# Mutating a minibinder against a bacterial DUF3996 protein

The target is a bacterial DUF3996 domain-containing protein.

Target sequence: MKKTIAVVMLALGVSLAQANGPVKEGGDFGLGLIAGEPTGISWKLWSGKERAWDGAVAWSFIDEGYLRLHADYLWHDFQLIEVERGQLPVYFGIGGTLWSGQRAHYEKHFNLGVRGVVGLEYIFPQAPVDIFLELAPTVGLVPETGFDVQGGIGLRFFF

Starting binder: DRRRDLEEAIAEGEFLLRLADLLHRFVQESGLFPPPIRELFGAFYRFFRRGLSRWIRRKRRELAQ

Computed backbone of the complex, before any changes:
Amino acid sequence: MKKTIAVVMLALGVSLAQANGPVKEGGDFGLGLIAGEPTGISWKLWSGKERAWDGAVAWSFIDEGYLRLHADYLWHDFQLIEVERGQLPVYFGIGGTLWSGQRAHYEKHFNLGVRGVVGLEYIFPQAPVDIFLELAPTVGLVPETGFDVQGGIGLRFFF
Amino acid sequence: DRRRDLEEAIAEGEFLLRLADLLHRFVQESGLFPPPIRELFGAFYRFFRRGLSRWIRRKRRELAQ
């Protein structure tokens, strides 16, 4: 496990020649953590100067034992808040989420939902790091409808 | 100005290391997180600290040139 993670990180670092997104000293791919609801591993992949994919593999604080996955497509507005050092885009997006639950009937189900996300990201001027804060209203659709509000703060390293 | 930019980068990286160390202590010592989450955050902390430390060392080498 440790060697596999290190090999992936080294391979990504070696393969990067030029970044297309806003992170000055890193690549377009970030790996990090999100804390809150959900709590887990966060990733982000810049696909241009203002657009990115992100996602997470997470442990839900609302119901212990839940595992949650999500992926989003994001648009960033770098003009709404301008700062002297670094970048502070506001972003929004839409995505999907998948989770397992064990609460009802002691049976494990896979559930599908859609999420909207809005957030604030600080991209450091030199270091290949961001920090972010987001809220994501989420609607479960299959097998049953439900509503949930996700949110958290996180940190990623880009390479 | 190249020198100033490098000094700011190093200072920025060192700040982020201190923040990471503080957050790591909080996660490991606060009692707010179950063991699997503490292990995950610890593994990420080691990854993050290693990557950022390498980046800082590169900036220090560039500054010395």

Every structure here is predicted, and all binding outcomes are inferred from those models rather than measured.

## Glu12Ile and Phe41Leu

The starting binder is the first reference. Its Glu12, in helix 1, touches the target's Phe124–Gln126 loop and hydrogen-bonds to the Gln126 and Ala127 backbone. Its Phe41, in helix 2, meets target Leu33 and Thr39.

The variant ranks far worse and is dropped. It has no reliable pose, but isoleucine's side chain cannot form hydrogen bonds, which may contribute.

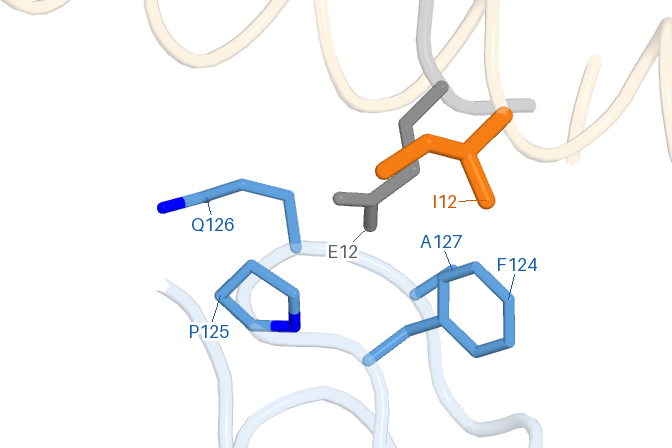
Glu12Ile beside target Phe124 through Ala127, with the old side chain gray, the new one orange and target residues blue. Dashes in these pictures mark polar contacts in a single prediction; a bond that most other predictions lack is treated as absent in the text.

## Leu40Phe and Trp55Phe

In helix 2, Leu40 rests on target Leu33, Gly40 and Ile41, while Trp55 covers target Glu25 and Gln126–Pro128.

The pair is predicted to be helpful, and this variant becomes the reference. Phe40 keeps leucine's partners and adds target Trp59, while Phe55 gives up target Gln126. The added aromatic packing may explain the gain, though neither mutation is tested alone.

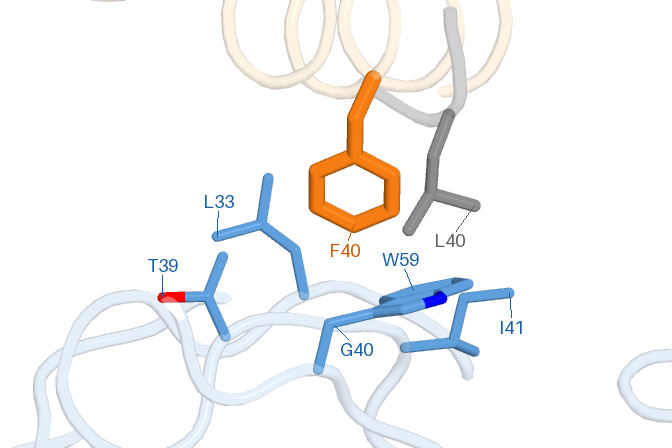
Leu40Phe among target Leu33, Gly40, Ile41 and Trp59.

## Phe41Tyr and Gly51Arg

The reference's Phe41 contacts target Leu33, and Gly51, further along helix 2, only grazes target Phe157.

The variant ranks about level, so the reference stands. Tyr41 stays on target Leu33 and Arg51 reaches target Phe157 and Phe159. Binder Phe40 and Phe47 both lose some packing, perhaps cancelling any benefit.

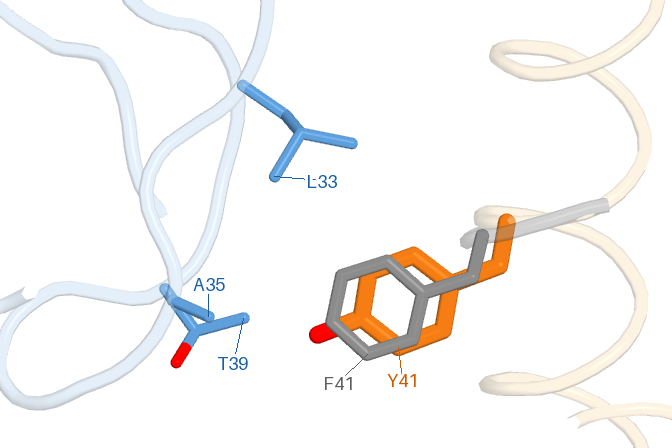
Phe41Tyr near target Leu33, Ala35 and Thr39.

## Phe41Trp and Phe55Gly

These mutations enlarge the ring against target Leu33 and remove the one against target Glu25, Ala127 and Pro128.

Together they are computed to be strongly unfavorable and are discarded. No dependable pose emerges, so crowding at position 41 and lost packing at 55 remain conjectures.

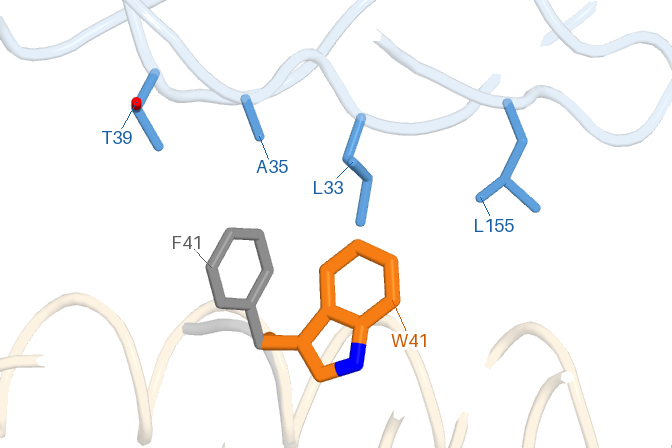
Phe41Trp laid onto the reference pose, near target Leu33, Ala35, Thr39 and Leu155.

## Phe41Tyr and Gly51Asn

Tyrosine again replaces the phenylalanine on target Leu33, while asparagine replaces the glycine beside target Phe157.

This variant scores above the reference and replaces it. Tyr41 touches target Leu33 and Thr39, and Asn51 meets target Phe157 and Phe159. Only position 51 differs from the Phe41Tyr and Gly51Arg variant, so asparagine is favored over arginine here, possibly because it fits without disturbing binder Phe40.

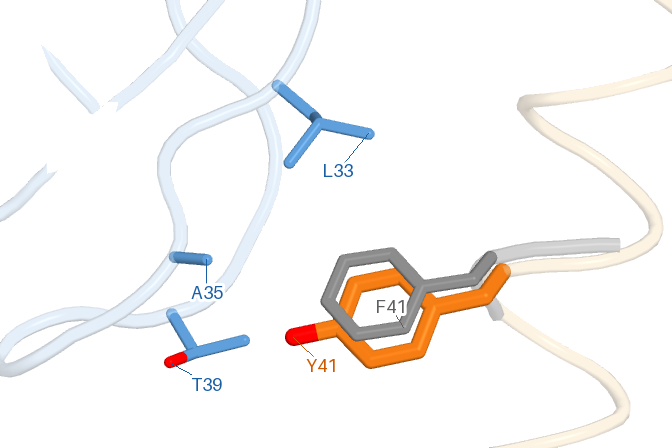
Phe41Tyr with target Leu33, Ala35 and Thr39.

## Asp5Arg and Phe55Tyr

Asp5, in helix 1, forms a salt bridge with target Lys24 and touches target Gln126. Binder Phe55 lies against target Glu25, Ala127 and Pro128.

The variant is predicted to bind more weakly and is set aside. Tyr55 gains a hydrogen bond to the target's Gln126 backbone, but Arg5 puts a positive charge near target Lys24. That repulsion plausibly outweighs the new bond.

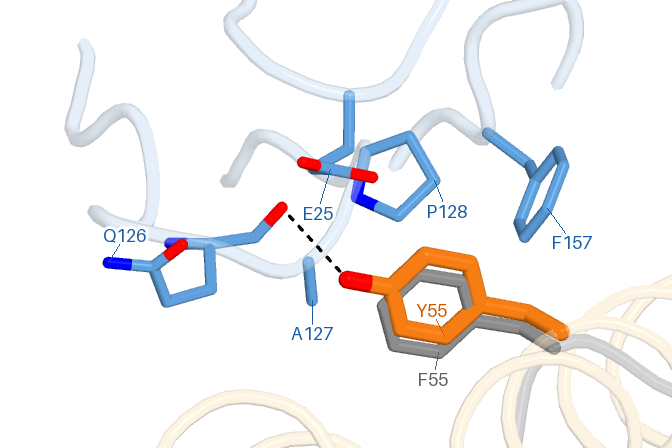
Phe55Tyr beside target Glu25 and Gln126 through Pro128.

## Phe44Leu and Lys59Arg

Phe44, in helix 2, sits on the target's strand residues Gly32, Leu33 and Leu155. Binder Lys59 both packs against and forms a salt bridge with target Glu25.

The result scores far below the reference, which stays. Leu44 touches target Leu33 and Ile41, leaving Gly32 and Leu155, while Arg59 retains only the salt bridge. Either packing change could contribute.

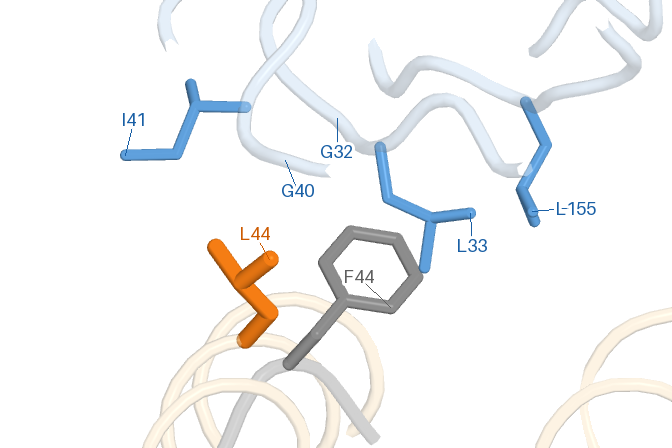
Phe44Leu among target Gly32, Leu33, Ile41 and Leu155.

## Glu12Arg and Leu16Arg

Binder Glu12 holds the target's Phe124–Ala127 loop and pairs with target Arg85. A helical turn away, Leu16 contacts target Phe124 and Val129.

Predicted to be very harmful, both mutations are rejected. The binder cannot be placed with confidence. Arg12 would probably repel target Arg85, and Arg16 would bring charge onto a nonpolar patch.

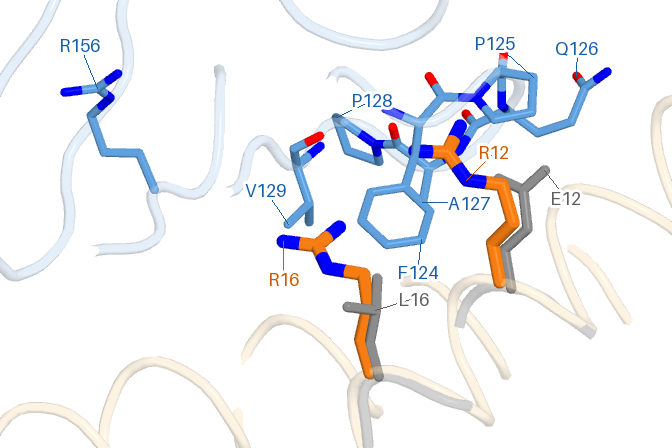
Glu12Arg and Leu16Arg laid onto the reference pose, beside target Phe124 through Val129.

## Asp5Glu and Phe44Arg

One mutation lengthens the acid paired with target Lys24. The other replaces the ring on target Gly32, Leu33 and Leu155.

This variant ranks much worse and is not kept. Glu5 loses the salt bridge, and Arg44 touches only target Leu33. Both the missing ion pair and a charge against nonpolar strands are plausible costs.

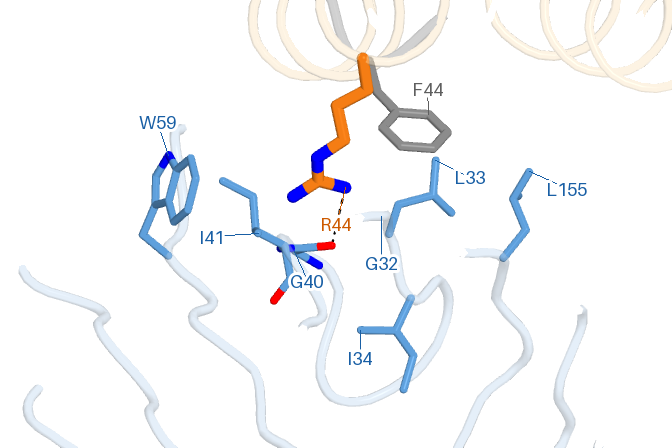
Phe44Arg near target Gly32, Leu33, Trp59 and Leu155.

## Phe44Leu and Phe55Met

Two binder rings become nonaromatic: Phe44, on target Gly32, Leu33 and Leu155, and Phe55, on target Glu25, Ala127 and Pro128.

The combination is computed to be highly unfavorable, leaving the reference unchanged. There is no trustworthy pose to interpret, but both replacements are hydrophobic, suggesting that shape also matters.

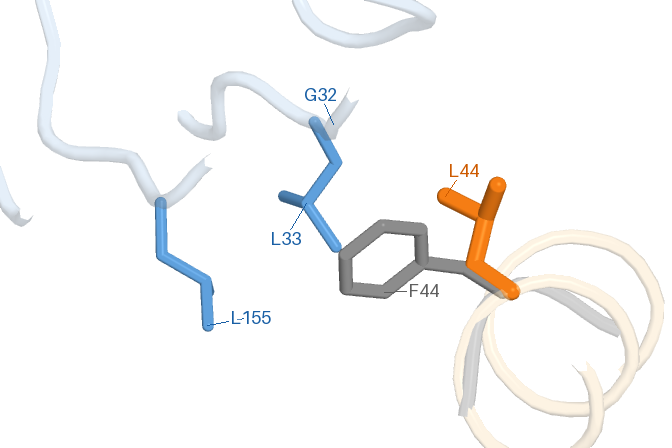
Phe44Leu laid onto the reference pose, with target Gly32, Leu33 and Leu155.

## Ala9Ser and Asn51Trp

Ala9, in helix 1, touches target Gln126, while binder Asn51 lies on target Phe157 and Phe159.

The variant is predicted to bind far more weakly and is dropped. Ser9 hydrogen-bonds to target Arg85, and Trp51 meets target Ala127, Pro128 and Phe157. The binder shifts, its Asp5 trading target Lys24 for Arg85. Tryptophan's bulk may drive this movement.

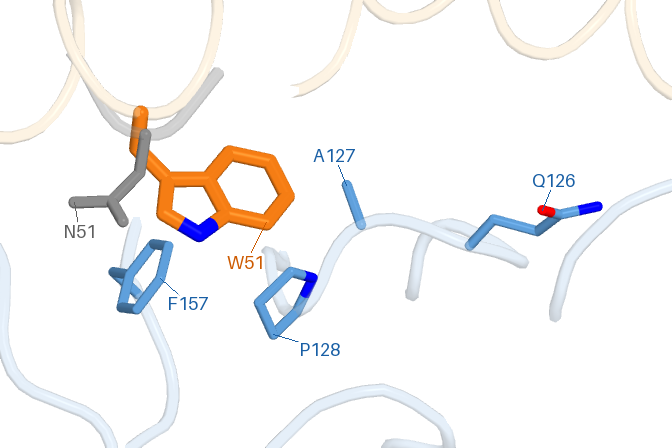
Asn51Trp near target Ala127, Pro128 and Phe157, with the old binder laid onto the new pose.

## Asp1Ser, Pro36Glu, Ile37Glu and Phe44Ala

The binder's Asp1 has no lasting target contact. Pro36 and Ile37, early in helix 2, touch target Phe61, and binder Phe44 covers target Gly32, Leu33 and Leu155.

This variant ranks better and becomes the reference. Ser1 remains free, and both glutamates contact target Phe61. Ala44 merely brushes target Leu33, but binder Phe48 now reaches target Gly32 and Leu33, and binder Phe47 gains target Phe157. Alanine may leave room for a neighboring ring in a way leucine and arginine do not, although the four mutations cannot be credited separately.

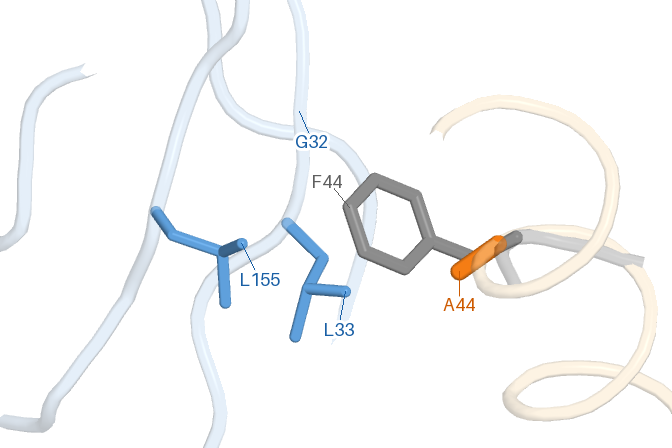
Phe44Ala facing target Gly32, Leu33 and Leu155.

## Leu32Phe, Glu37Ser, Asn51Ala and Lys59Tyr

Leu32, in a binder loop, has no steady target partner. Binder Glu37 touches target Phe61, Asn51 spans target Phe157 and Phe159, and Lys59 pairs with target Glu25.

The set scores far below the reference and is discarded. Phe32 stays unengaged and Ser37 keeps its contact, but Ala51 loses target Phe159 and Tyr59 exchanges the salt bridge for a hydrogen bond. These last two changes are the likelier causes.

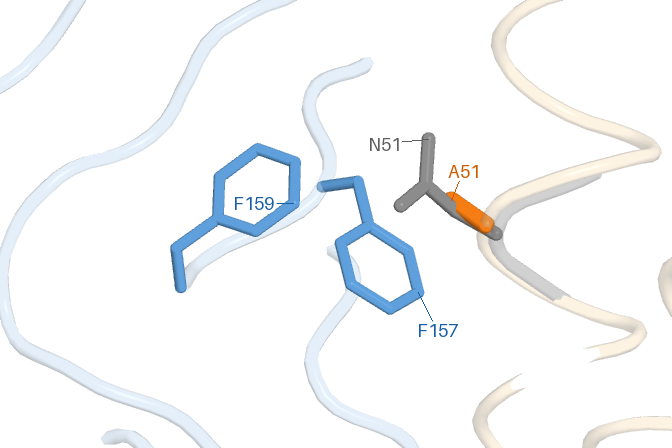
Asn51Ala beside target Phe157 and Phe159.

## Glu36Gln and Glu37Arg

Both binder glutamates lie against target Phe61; one becomes neutral and the other positive.

The change is predicted to be harmless but brings no gain, so it is not adopted. Gln36 skims target Ser60 and Phe61, while Arg37 hydrogen-bonds to target Thr39. Negative charge therefore seems dispensable here.

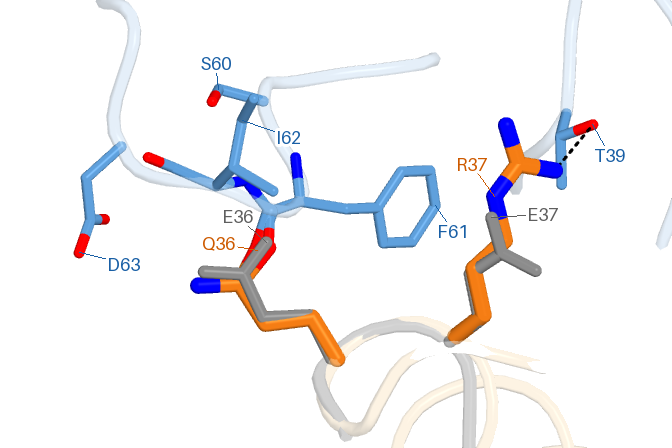
Glu36Gln and Glu37Arg near target Thr39, Ser60 and Phe61.

## Glu37His and Phe48Trp

Binder Glu37 contacts target Phe61. Phe48, in the middle of helix 2, spans target Gly32, Leu33 and Leu155–Phe157.

The pair is computed to be unfavorable, and the reference holds. His37 keeps its partner, but Trp48 leaves target Gly32, Leu33 and Phe157 while gaining Val129. The larger ring may fit less well across these strands.

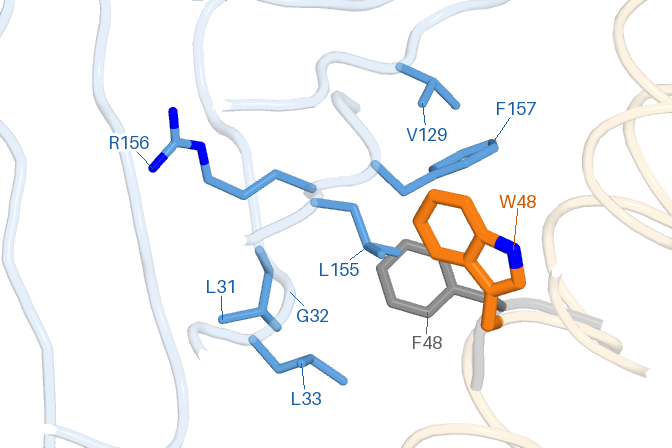
Phe48Trp among target Gly32, Leu33, Val129 and Leu155 through Phe157.

## Glu8Gln, Val27Ala, Ile56Val and Lys59Ser

Binder Glu8 and Lys59 form salt bridges with target Arg85 and Glu25, respectively. Binder Val27 and Ile56 make no consistent target contact.

The variant scores about the same and is not carried forward. Gln8 touches target Gln126, and the other new residues have no steady partners. Both bridges disappear, but binder Arg2 now pairs with target Glu25, which may compensate.

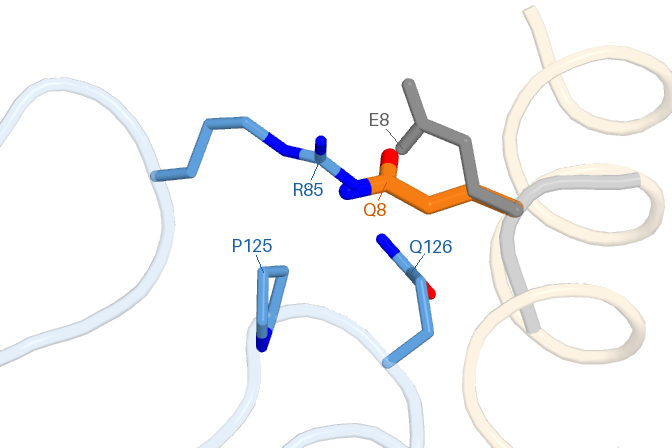
Glu8Gln near target Arg85, Pro125 and Gln126.

## Glu36Pro and Phe55Trp

These mutations restore starting residues where Glu36 touches target Phe61 and Phe55 touches target Ala127 and Pro128.

They are computed to be roughly neutral, so the reference remains. Pro36 keeps its contact, and Trp55 adds target Glu25, Gln126 and Phe157. Contacts lost by binder Asp5, Phe47 and Phe48 may offset that wider coverage.

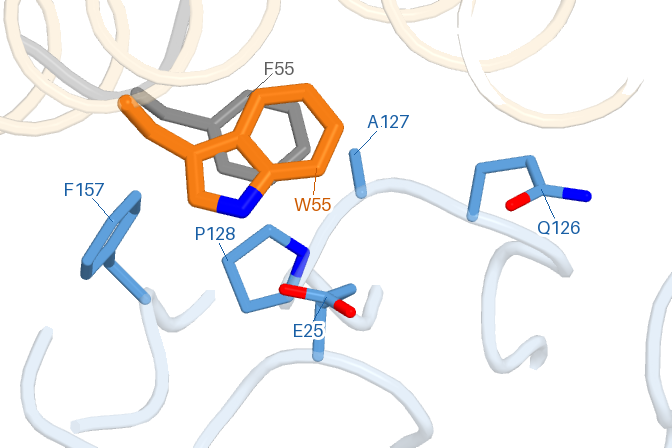
Phe55Trp with target Glu25, Gln126 through Pro128, and Phe157.

## What the predictions favor

The best design carries Asp1Ser, Pro36Glu, Ile37Glu, Leu40Phe, Phe41Tyr, Phe44Ala, Gly51Asn and Trp55Phe. It ranks far better than the start, and its interface is confidently predicted.

Final binder: SRRRDLEEAIAEGEFLLRLADLLHRFVQESGLFPPEEREFYGAAYRFFRRNLSRFIRRKRRELAQ

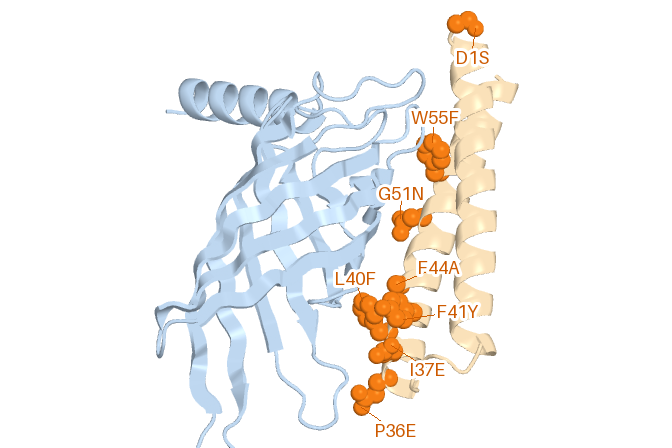
The final complex, with the target pale blue, the binder pale orange and side chains that differ from the start as orange spheres.

Because mutations come in groups, most preferences at single positions are inferences. The predictions favor an aromatic face on helix 2, with binder Phe40, Tyr41, Phe47 and Phe48 covering the target's strands around Leu33, Trp59 and Phe157. Small Ala44 and compact Asn51 suit the spaces alongside these rings. At position 55, either phenylalanine or tryptophan can cover target Ala127 and Pro128.

On helix 1, they favor keeping Glu12 against the target's loop backbone, nonpolar Leu16 against target Phe124 and Val129, and Asp5 opposite target Lys24. Binder positions 36 and 37 accept varied chemistry, and the salt bridges at 8 and 59 appear replaceable in some combinations.

The predictions argue against arginine at binder positions 5, 12 or 16, isoleucine at 12, leucine or arginine at 44, tryptophan at 48 or 51, leucine or tryptophan at 41, and removing the ring at 55.